Biochemist: The target is a sensor of an ECF-type sigma factor from Cyclobacteriaceae, possibly just one domain of it.

Target sequence: MAQRPERRPDREKLEAARVAFITNRLSISPDQAEKFWPLYNQYNDNRMDLMKKIHEINKSAEGNLSDTKARELIAERFKIQEELMALEKSFLGSITSVISPAQAFKLSEANRDFTRQLYQMQQRRGGRDN

Starting minibinder sequence: MDEMIDLIILIALVLQKRDDTVDEDLEIVKEELKGFSVDDLKFILQIVYYMAEDISQNGSNNPEKRKILDKIMDLLYDEIDKKKKQ

Structure prediction before any mutation:
């Protein structure tokens, strides 16, 4: 039986850092955070499921692609994109009862800023030698 | 020591390269992914999706970055699927 124990602390550290970063950037209060994170985590899980379907469609288009199959994949991809839009609208409807619309509007920017912070961590580690 | 951070940083660096130069980098990513659990791989995939959203939202729709991003997502999904079958 194989074991994989040694990497759990890294994920937990990064997850905690992301949570702290977004909570701080959006100025989410403790009362808001208690309701916000379960909803946002559920939204992200559902979004990941739909994004996987788009990925599978793009992968199935590799190689020979008949016009009949291409029309099917275009229609299927469009349907999933509509589902993604509906999922986001539903999430924003739910989340704005927990955080303000101004906080919700900044959520995408907060995620992009966290991603940029990861790049900055690399530059500090790799750039020390110059 | 922070192996997941190091891998996420490697992915971010690979996204800055040209599509015709990344094959060896992608093999390194592929091998590194093998050491992660399904839950860890799902977390990495979530970060990759945020990188993808950043590319789309900033109006820098670079086809080279999109191609490399798709290849990274392939590697992640393939490894997740393998580990679920084990």
């Amino acid at each position: 039986m194989a074991q994989r124990p040694e990497r759990r602390p890294d994920r937990e550290k990064l997850e905690a850092a992301r949570v702290a970063f977004i909570t701080n950037r959006l100025s989410i209060s403790p009362d808001q955070a208690e309701k916000f994170w379960p909803l946002y985590n559920q939204y992200n899980d559902n979004r990941m499921d739909l994004m996987k379907k788009i990925h599978e469609i793009n992968k199935s288009a590799e190689g020979n692609l008949s016009d009949t199959k291409a029309r099917e994949l275009i229609a299927e991809r469009f349907k999933i994109q509509e589902e993604l839009m509906a999922l986001e609208k539903s999430f924003l409807g739910s989340i704005t009862s927990v955080i303000s619309p101004a906080q919700a509007f900044k959520l995408s920017e907060a995620n992009r800023d966290f991603t940029r912070q990861l790049y900055q961590m690399q530059q500090r580690r790799g750039g020390r030698d110059n | 020591m922070d192996e997941m951070i190091d891998l996420i940083i490697l992915i971010a660096l690979v996204l800055q390269k040209r599509d015709d130069t990344v094959d060896e980098d992608l093999e390194i990513v592929k091998e590194e992914l093998k050491g992660f659990s399904v839950d860890d791989l799902k977390f990495i995939l979530q970060i990759v999706y945020y990188m993808a959203e950043d590319i789309s939202q900033n109006g820098s729709n670079n086809p080279e970055k999109r191609k490399i991003l798709d290849k990274i997502m392939d590697l992640l999904y393939d490894e997740i699927d393998k580990k679920k079958k084990q």

Structural biologist: All structures and binding effects here are computed predictions, not experimental measurements.

Biochemist: Binder Y77, in helix 4, lies against target K52 and H55. Does Y77->W hurt binding?

Structural biologist: No, it is predicted to help. Tryptophan keeps those contacts and also reaches target M48, although binder L13 loses touch with target Q122. The larger ring probably covers more nonpolar surface along the target helix. This variant becomes the parent sequence.

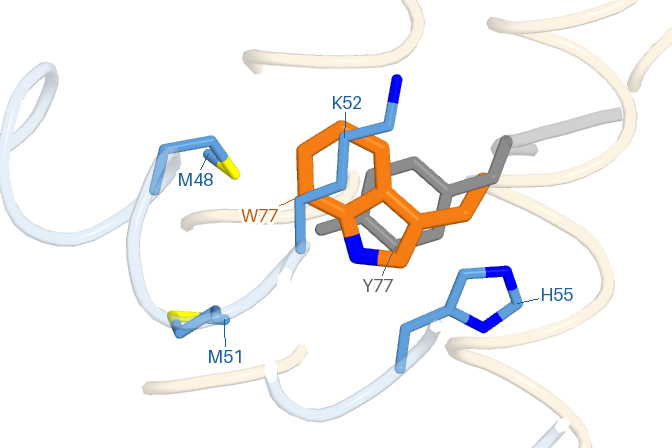
Y77->W beside target M48, M51, K52 and H55, with the old side chain gray, the new one orange and target residues blue. Dashes in these pictures mark polar contacts in a single prediction; some don't hold up in repeat predictions, and the text doesn't count them.

Biochemist: In helix 3, binder K42 grazes target M48, while binder Y50 hydrogen-bonds to target N44 and rests on N111. In helix 4, binder D81 forms a salt bridge with target K52. Do K42->R, Y50->R and D81->A together favour binding or disfavour it?

Structural biologist: They disfavour it in the prediction, so the parent stays. Binder R42 meets target M48 and pairs with D49, and binder Q46 gains a hydrogen bond to target D45. But alanine loses the salt bridge, and binder R50, still bonded to target N44, brings positive charge near target R47. Either cost might outweigh the gains.

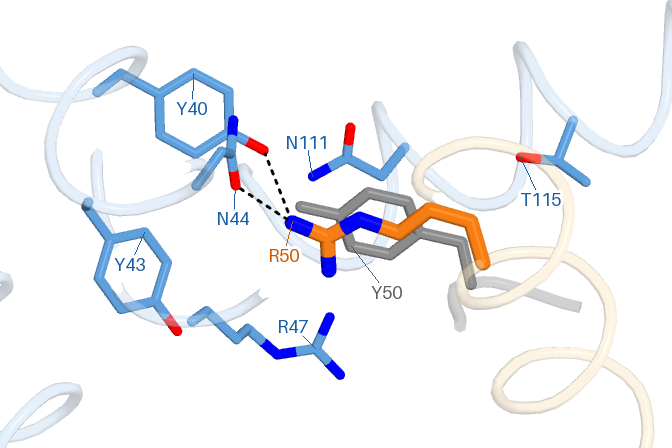
Y50->R among target Y40, N44, R47, N111 and T115.

Biochemist: Binder D6, in helix 1, hydrogen-bonds to target Q122 and pairs with R125. Binder K42 skims target M48, and binder M51 sits on target T115. Is the variant with D6->P, K42->P and M51->F an improvement?

Structural biologist: No, a predicted regression, and it is dropped. Phenylalanine still meets target T115 and binder P42 remains marginal, but binder P6 loses the polar contacts. Proline also lacks the backbone NH that helices use for hydrogen bonding, so both prolines may strain the fold.

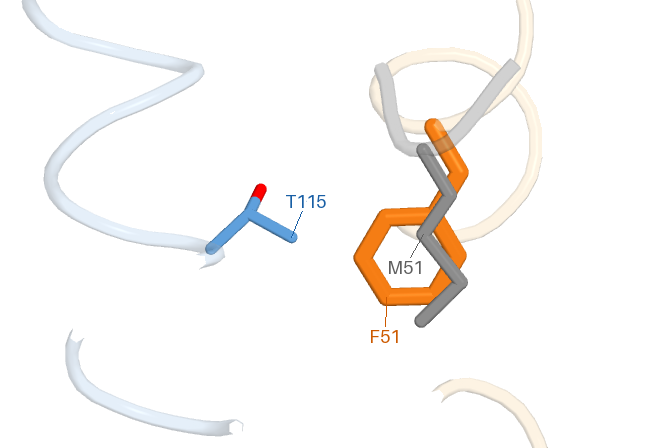
M51->F next to target T115.

Biochemist: In helix 3, binder D40 forms a salt bridge with target R11, and binder E53 touches target S108. Binder D74, in helix 4, hydrogen-bonds to target H55. Before I put D40->A, E53->Q and D74->E on the order sheet, does the combination hurt binding?

Structural biologist: Yes, predicted binding suffers badly, so keep the parent. Alanine touches target R11 without balancing its charge, and glutamine hardly reaches target S108. Binder E74 gains a salt bridge to target K59, but loses the hydrogen bond and sits near the target's negative E62. The lost polar pairings are plausible causes, though the substitutions can't be separated.

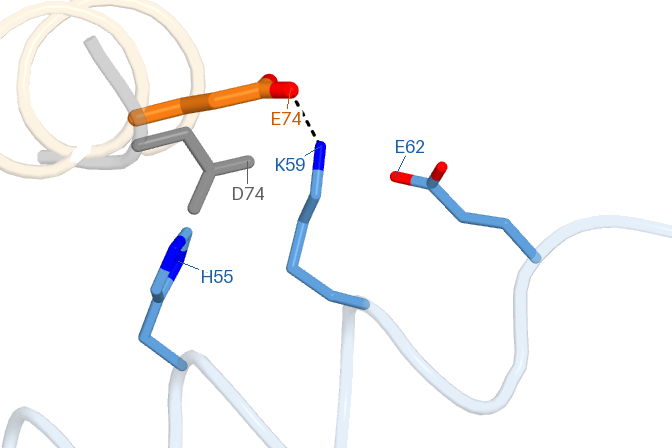
D74->E with target H55, K59 and E62.

Biochemist: Binder M1, in the N-terminal loop, brushes target D10, and binder D40 pairs with target R11. Would M1->F with D40->N bind any differently from the parent sequence?

Structural biologist: Yes, it is expected to bind far more weakly, and is set aside. No reliable bound arrangement emerges, so I can't describe new contacts. Removing the charge at binder position 40 again accompanies a large loss, which suggests that salt bridge matters, although the phenylalanine may contribute.

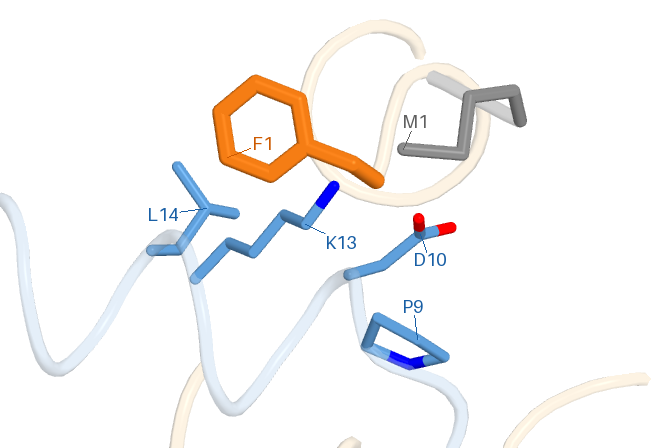
M1->F, with the variant laid onto the parent's pose, near target P9, D10, K13 and L14.

Biochemist: Binder E3, in the same loop, only just reaches target D10. Does E3->D hurt binding?

Structural biologist: No, modelled binding is essentially unchanged, and the parent stays. The shorter acid has no lasting target contact, and binder L13 slips off target Y119. Exchanging acids at this fringe position probably changes little.

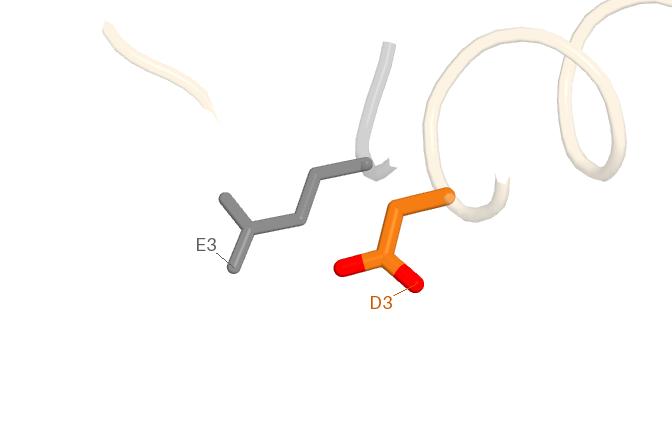
E3->D, with no target residue close enough to be drawn.

Biochemist: Binder S37 is a loop residue with no steady partner, while binder W77 covers target M48, K52 and H55. Does S37->N with W77->T favour binding or disfavour it?

Structural biologist: It strongly disfavours predicted binding and isn't kept. The variant's placement is too uncertain to read contacts from. I suspect the threonine, which is too small to replace the ring and less suited to a helix, but this pair doesn't isolate it.

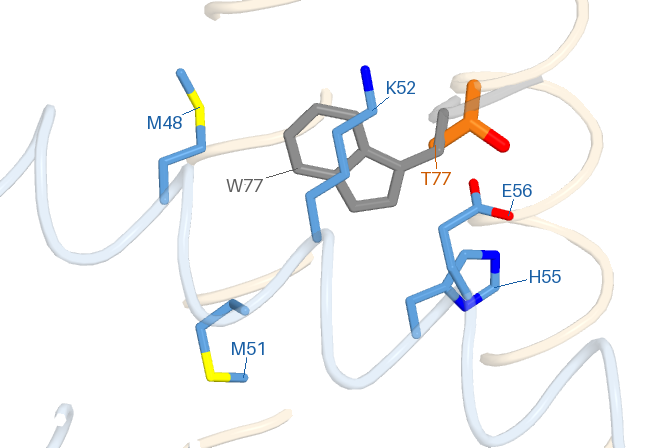
W77->T near target M48, M51, K52, H55 and E56.

Biochemist: Binder D2, in the opening loop, pairs with target R125. Binder A12, in helix 1, has no regular contact, and binder M73, in helix 4, grazes target M51. Do D2->N, A12->I and M73->I represent an improvement?

Structural biologist: Yes, a computed improvement, and all three enter the parent sequence. Binder N2 and I73 make no steady contact, and binder I12 just brushes target Y119, which binder L13 leaves. Binder M4 gains a backbone hydrogen bond to target D10, though binder E3 moves near that like charge. The N-terminus may settle better, but the contacts don't clearly explain the gain.

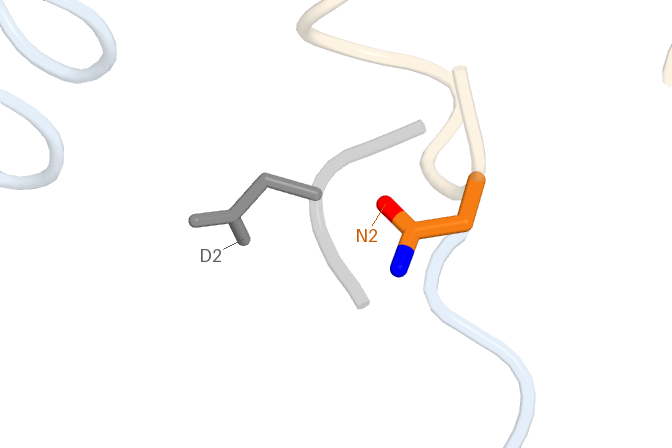
D2->N, with the old binder laid onto the new pose and no target residue close enough to be drawn.

Biochemist: Binder N58, in helix 3, lightly touches target R116. Before I order N58->D, does it hurt binding?

Structural biologist: No, it's predicted to be essentially neutral, and isn't adopted. An acid near arginine could form a salt bridge, but this one makes no persistent contact, perhaps because it lies too far out.

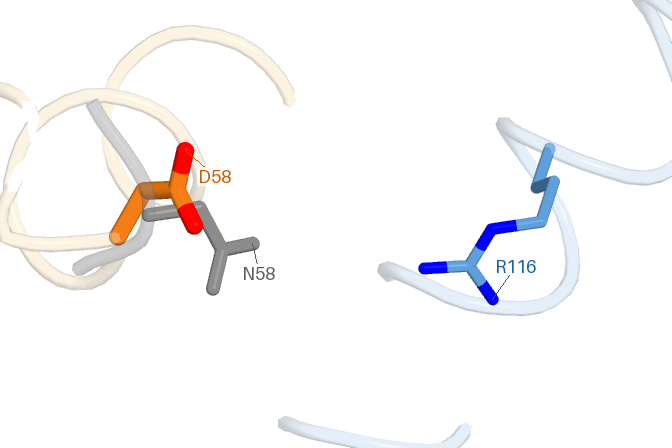
N58->D near target R116.

Biochemist: Binder W77 still lies across target M48, K52 and H55. Would W77->E alone bind any differently from the parent?

Structural biologist: Yes, far more weakly in the prediction, so tryptophan stays. Glutamate touches only target K52, without forming a salt bridge. New contacts elsewhere, including binder I73 on target H55, don't compensate. This substitution isolates position 77 and suggests that the patch needs broad packing more than an opposite charge.

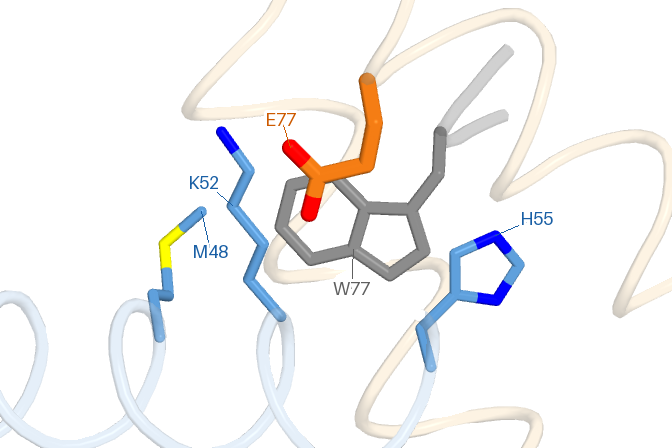
W77->E beside target M48, K52 and H55.

Biochemist: Binder I12 has a glancing contact with target Y119. Does I12->T hurt binding?

Structural biologist: No, computed binding is about the same, and isoleucine stays. Threonine settles against target Y119, while binder Y50 loses its hydrogen bond to target N44. Threonine and isoleucine both branch at the beta carbon, so they may fill this spot similarly.

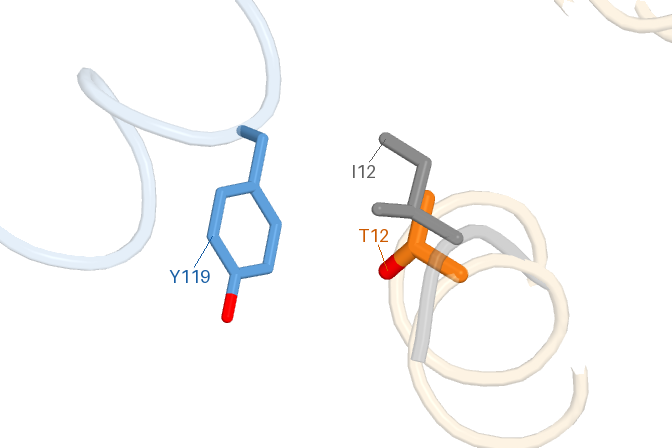
I12->T next to target Y119.

Biochemist: Binder I9, in helix 1, contacts target Y119 and Q122. Binder Y49, in helix 3, lies on target M48 and M51, and binder D74 hydrogen-bonds to target H55 near E62. Do I9->W, Y49->I and D74->N favour binding or disfavour it?

Structural biologist: Neither, it seems from the prediction, so the parent is unchanged. Binder W9 leans on target M121 and Q122 and hydrogen-bonds to the backbone of target L118. Isoleucine keeps the methionine contacts, and asparagine keeps the histidine bond without the charge repulsion. Each may be an adequate replacement, or gains and losses may cancel.

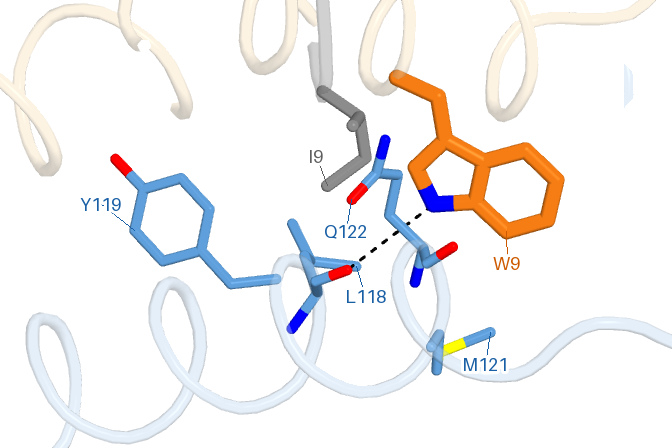
I9->W among target L118, Y119, M121 and Q122.

Biochemist: Binder E3 now pairs with target R125 while close to D10. Binder D40 pairs with target R11, and binder I73 has no steady partner. Is the variant with E3->N, D40->Q and I73->L an improvement?

Structural biologist: No, a modelled regression, and it is discarded. The salt bridges go: asparagine only grazes target D10, and glutamine skims target R7 and R11. Leucine finds no lasting contact. This again fits a need for an acid at binder position 40, though losing the bridge to target R125 could also matter.

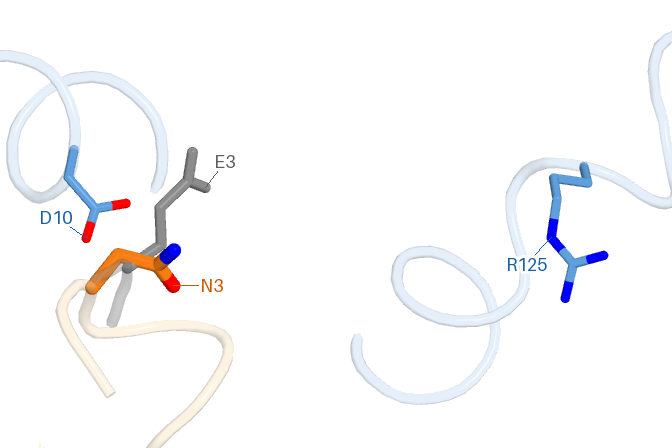
E3->N with target D10 and R125.

Biochemist: Binder D39, in helix 3, hardly reaches target R11, and binder W77 spans target M48, K52 and H55. Before D39->Y with W77->L goes on the order sheet, does it hurt binding?

Structural biologist: Yes, predicted binding suffers, so neither is kept. Tyrosine lies against target R11 and hydrogen-bonds to E15, but binder F43 loses target R11. Binder D74 replaces D78 as the salt-bridge partner of target K59. Leucine retains target K52 and H55 but misses M48, suggesting that binder position 77 needs reach as well as hydrophobicity, though either substitution could be responsible.

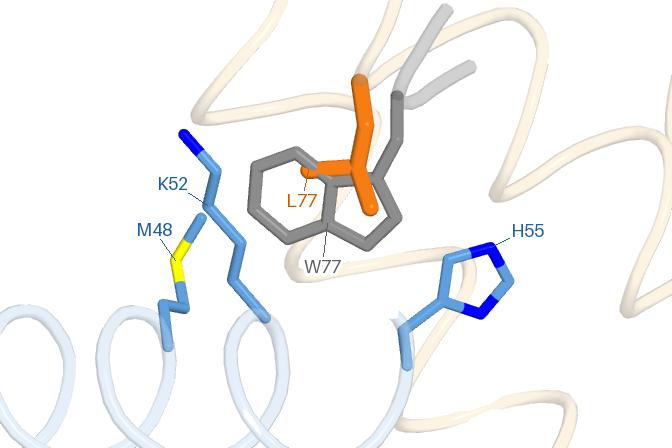
W77->L beside target M48, K52 and H55.

Biochemist: Binder M4, in helix 1, nestles against target R11 and L14, with a backbone hydrogen bond to target D10. Binder D6 hydrogen-bonds to target Q122, and binder K42 brushes target M48. Would M4->A, D6->Y and K42->G change binding relative to the parent?

Structural biologist: Yes, it is expected to weaken, so the parent stays. Alanine scarcely reaches target L14, and neither tyrosine nor glycine holds a target contact. Lost packing and hydrogen bonds are likely costs, and glycine may loosen helix 3.

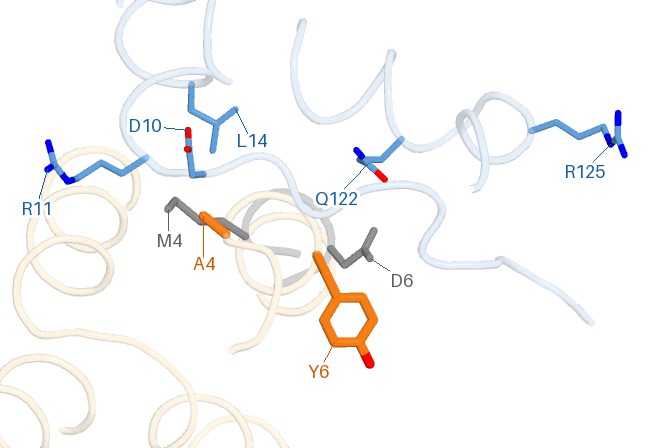
M4->A and D6->Y near target D10, R11, L14, Q122 and R125.

Biochemist: Binder I9 touches target Y119 and Q122, and binder D54, in helix 3, forms salt bridges with target R112 and R116. Does I9->F with D54->I hurt binding?

Structural biologist: No, it helps in the prediction, and both are carried forward. Phenylalanine lies against target M121, Q122 and R125, and isoleucine against target R112, T115 and R116. Binder M51 shifts from target T115 to Y119, while binder Y50 picks up target T115 and loses its bond to N44. Arginine has a nonpolar stem, so better packing may repay the lost salt bridges, but neither substitution can take sole credit.

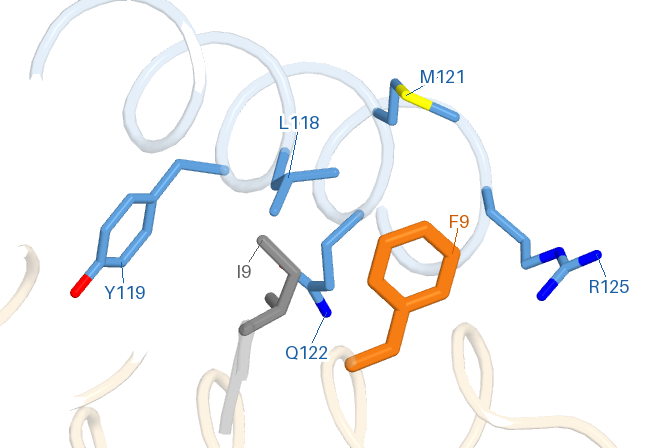
I9->F among target L118, Y119, M121, Q122 and R125.

Biochemist: Which design is best overall?

Structural biologist: The one carrying D2->N, I9->F, A12->I, D54->I, M73->I and Y77->W. Its predicted binding is far better than the starting design's, and its interface is modelled with confidence.

Final sequence: MNEMIDLIFLIILVLQKRDDTVDEDLEIVKEELKGFSVDDLKFILQIVYYMAEIISQNGSNNPEKRKILDKIIDLLWDEIDKKKKQ

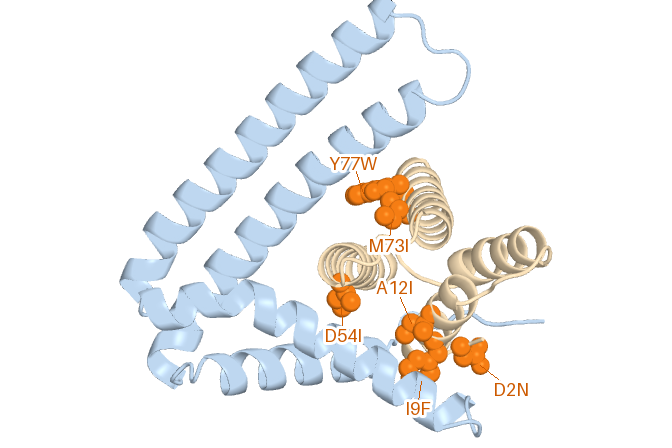
The whole final complex, with the target pale blue, the binder pale orange and side chains that differ from the start as orange spheres.

Biochemist: So what does this target want from a binder?

Structural biologist: Most clearly, the predictions favour a large aromatic at binder position 77, with tryptophan spanning target M48, K52 and H55. They also favour phenylalanine at binder position 9 together with isoleucine at 54, along the target helix from R112 to R125. Other nonpolar contacts fill out the interface: binder M4, I5 and F43 on target L14, binder I47 on target F114 and L118, and binder Y49 on target M48 and M51.

Around that packing, they favour an acid at binder position 40 facing target R11. Every variant lacking it fares worse, though none changes it alone. Binder D6, E53, D74, D78 and D81 also meet basic target residues, with less evidence for their individual importance. Binder positions 3, 12 and 58 tolerate the modest single substitutions tried.

Avoid a smaller or acidic side chain at binder position 77. On the weaker evidence of combined substitutions, also avoid trimming binder M4, placing positive charge beside target R47, and putting proline or glycine into the binder's helices.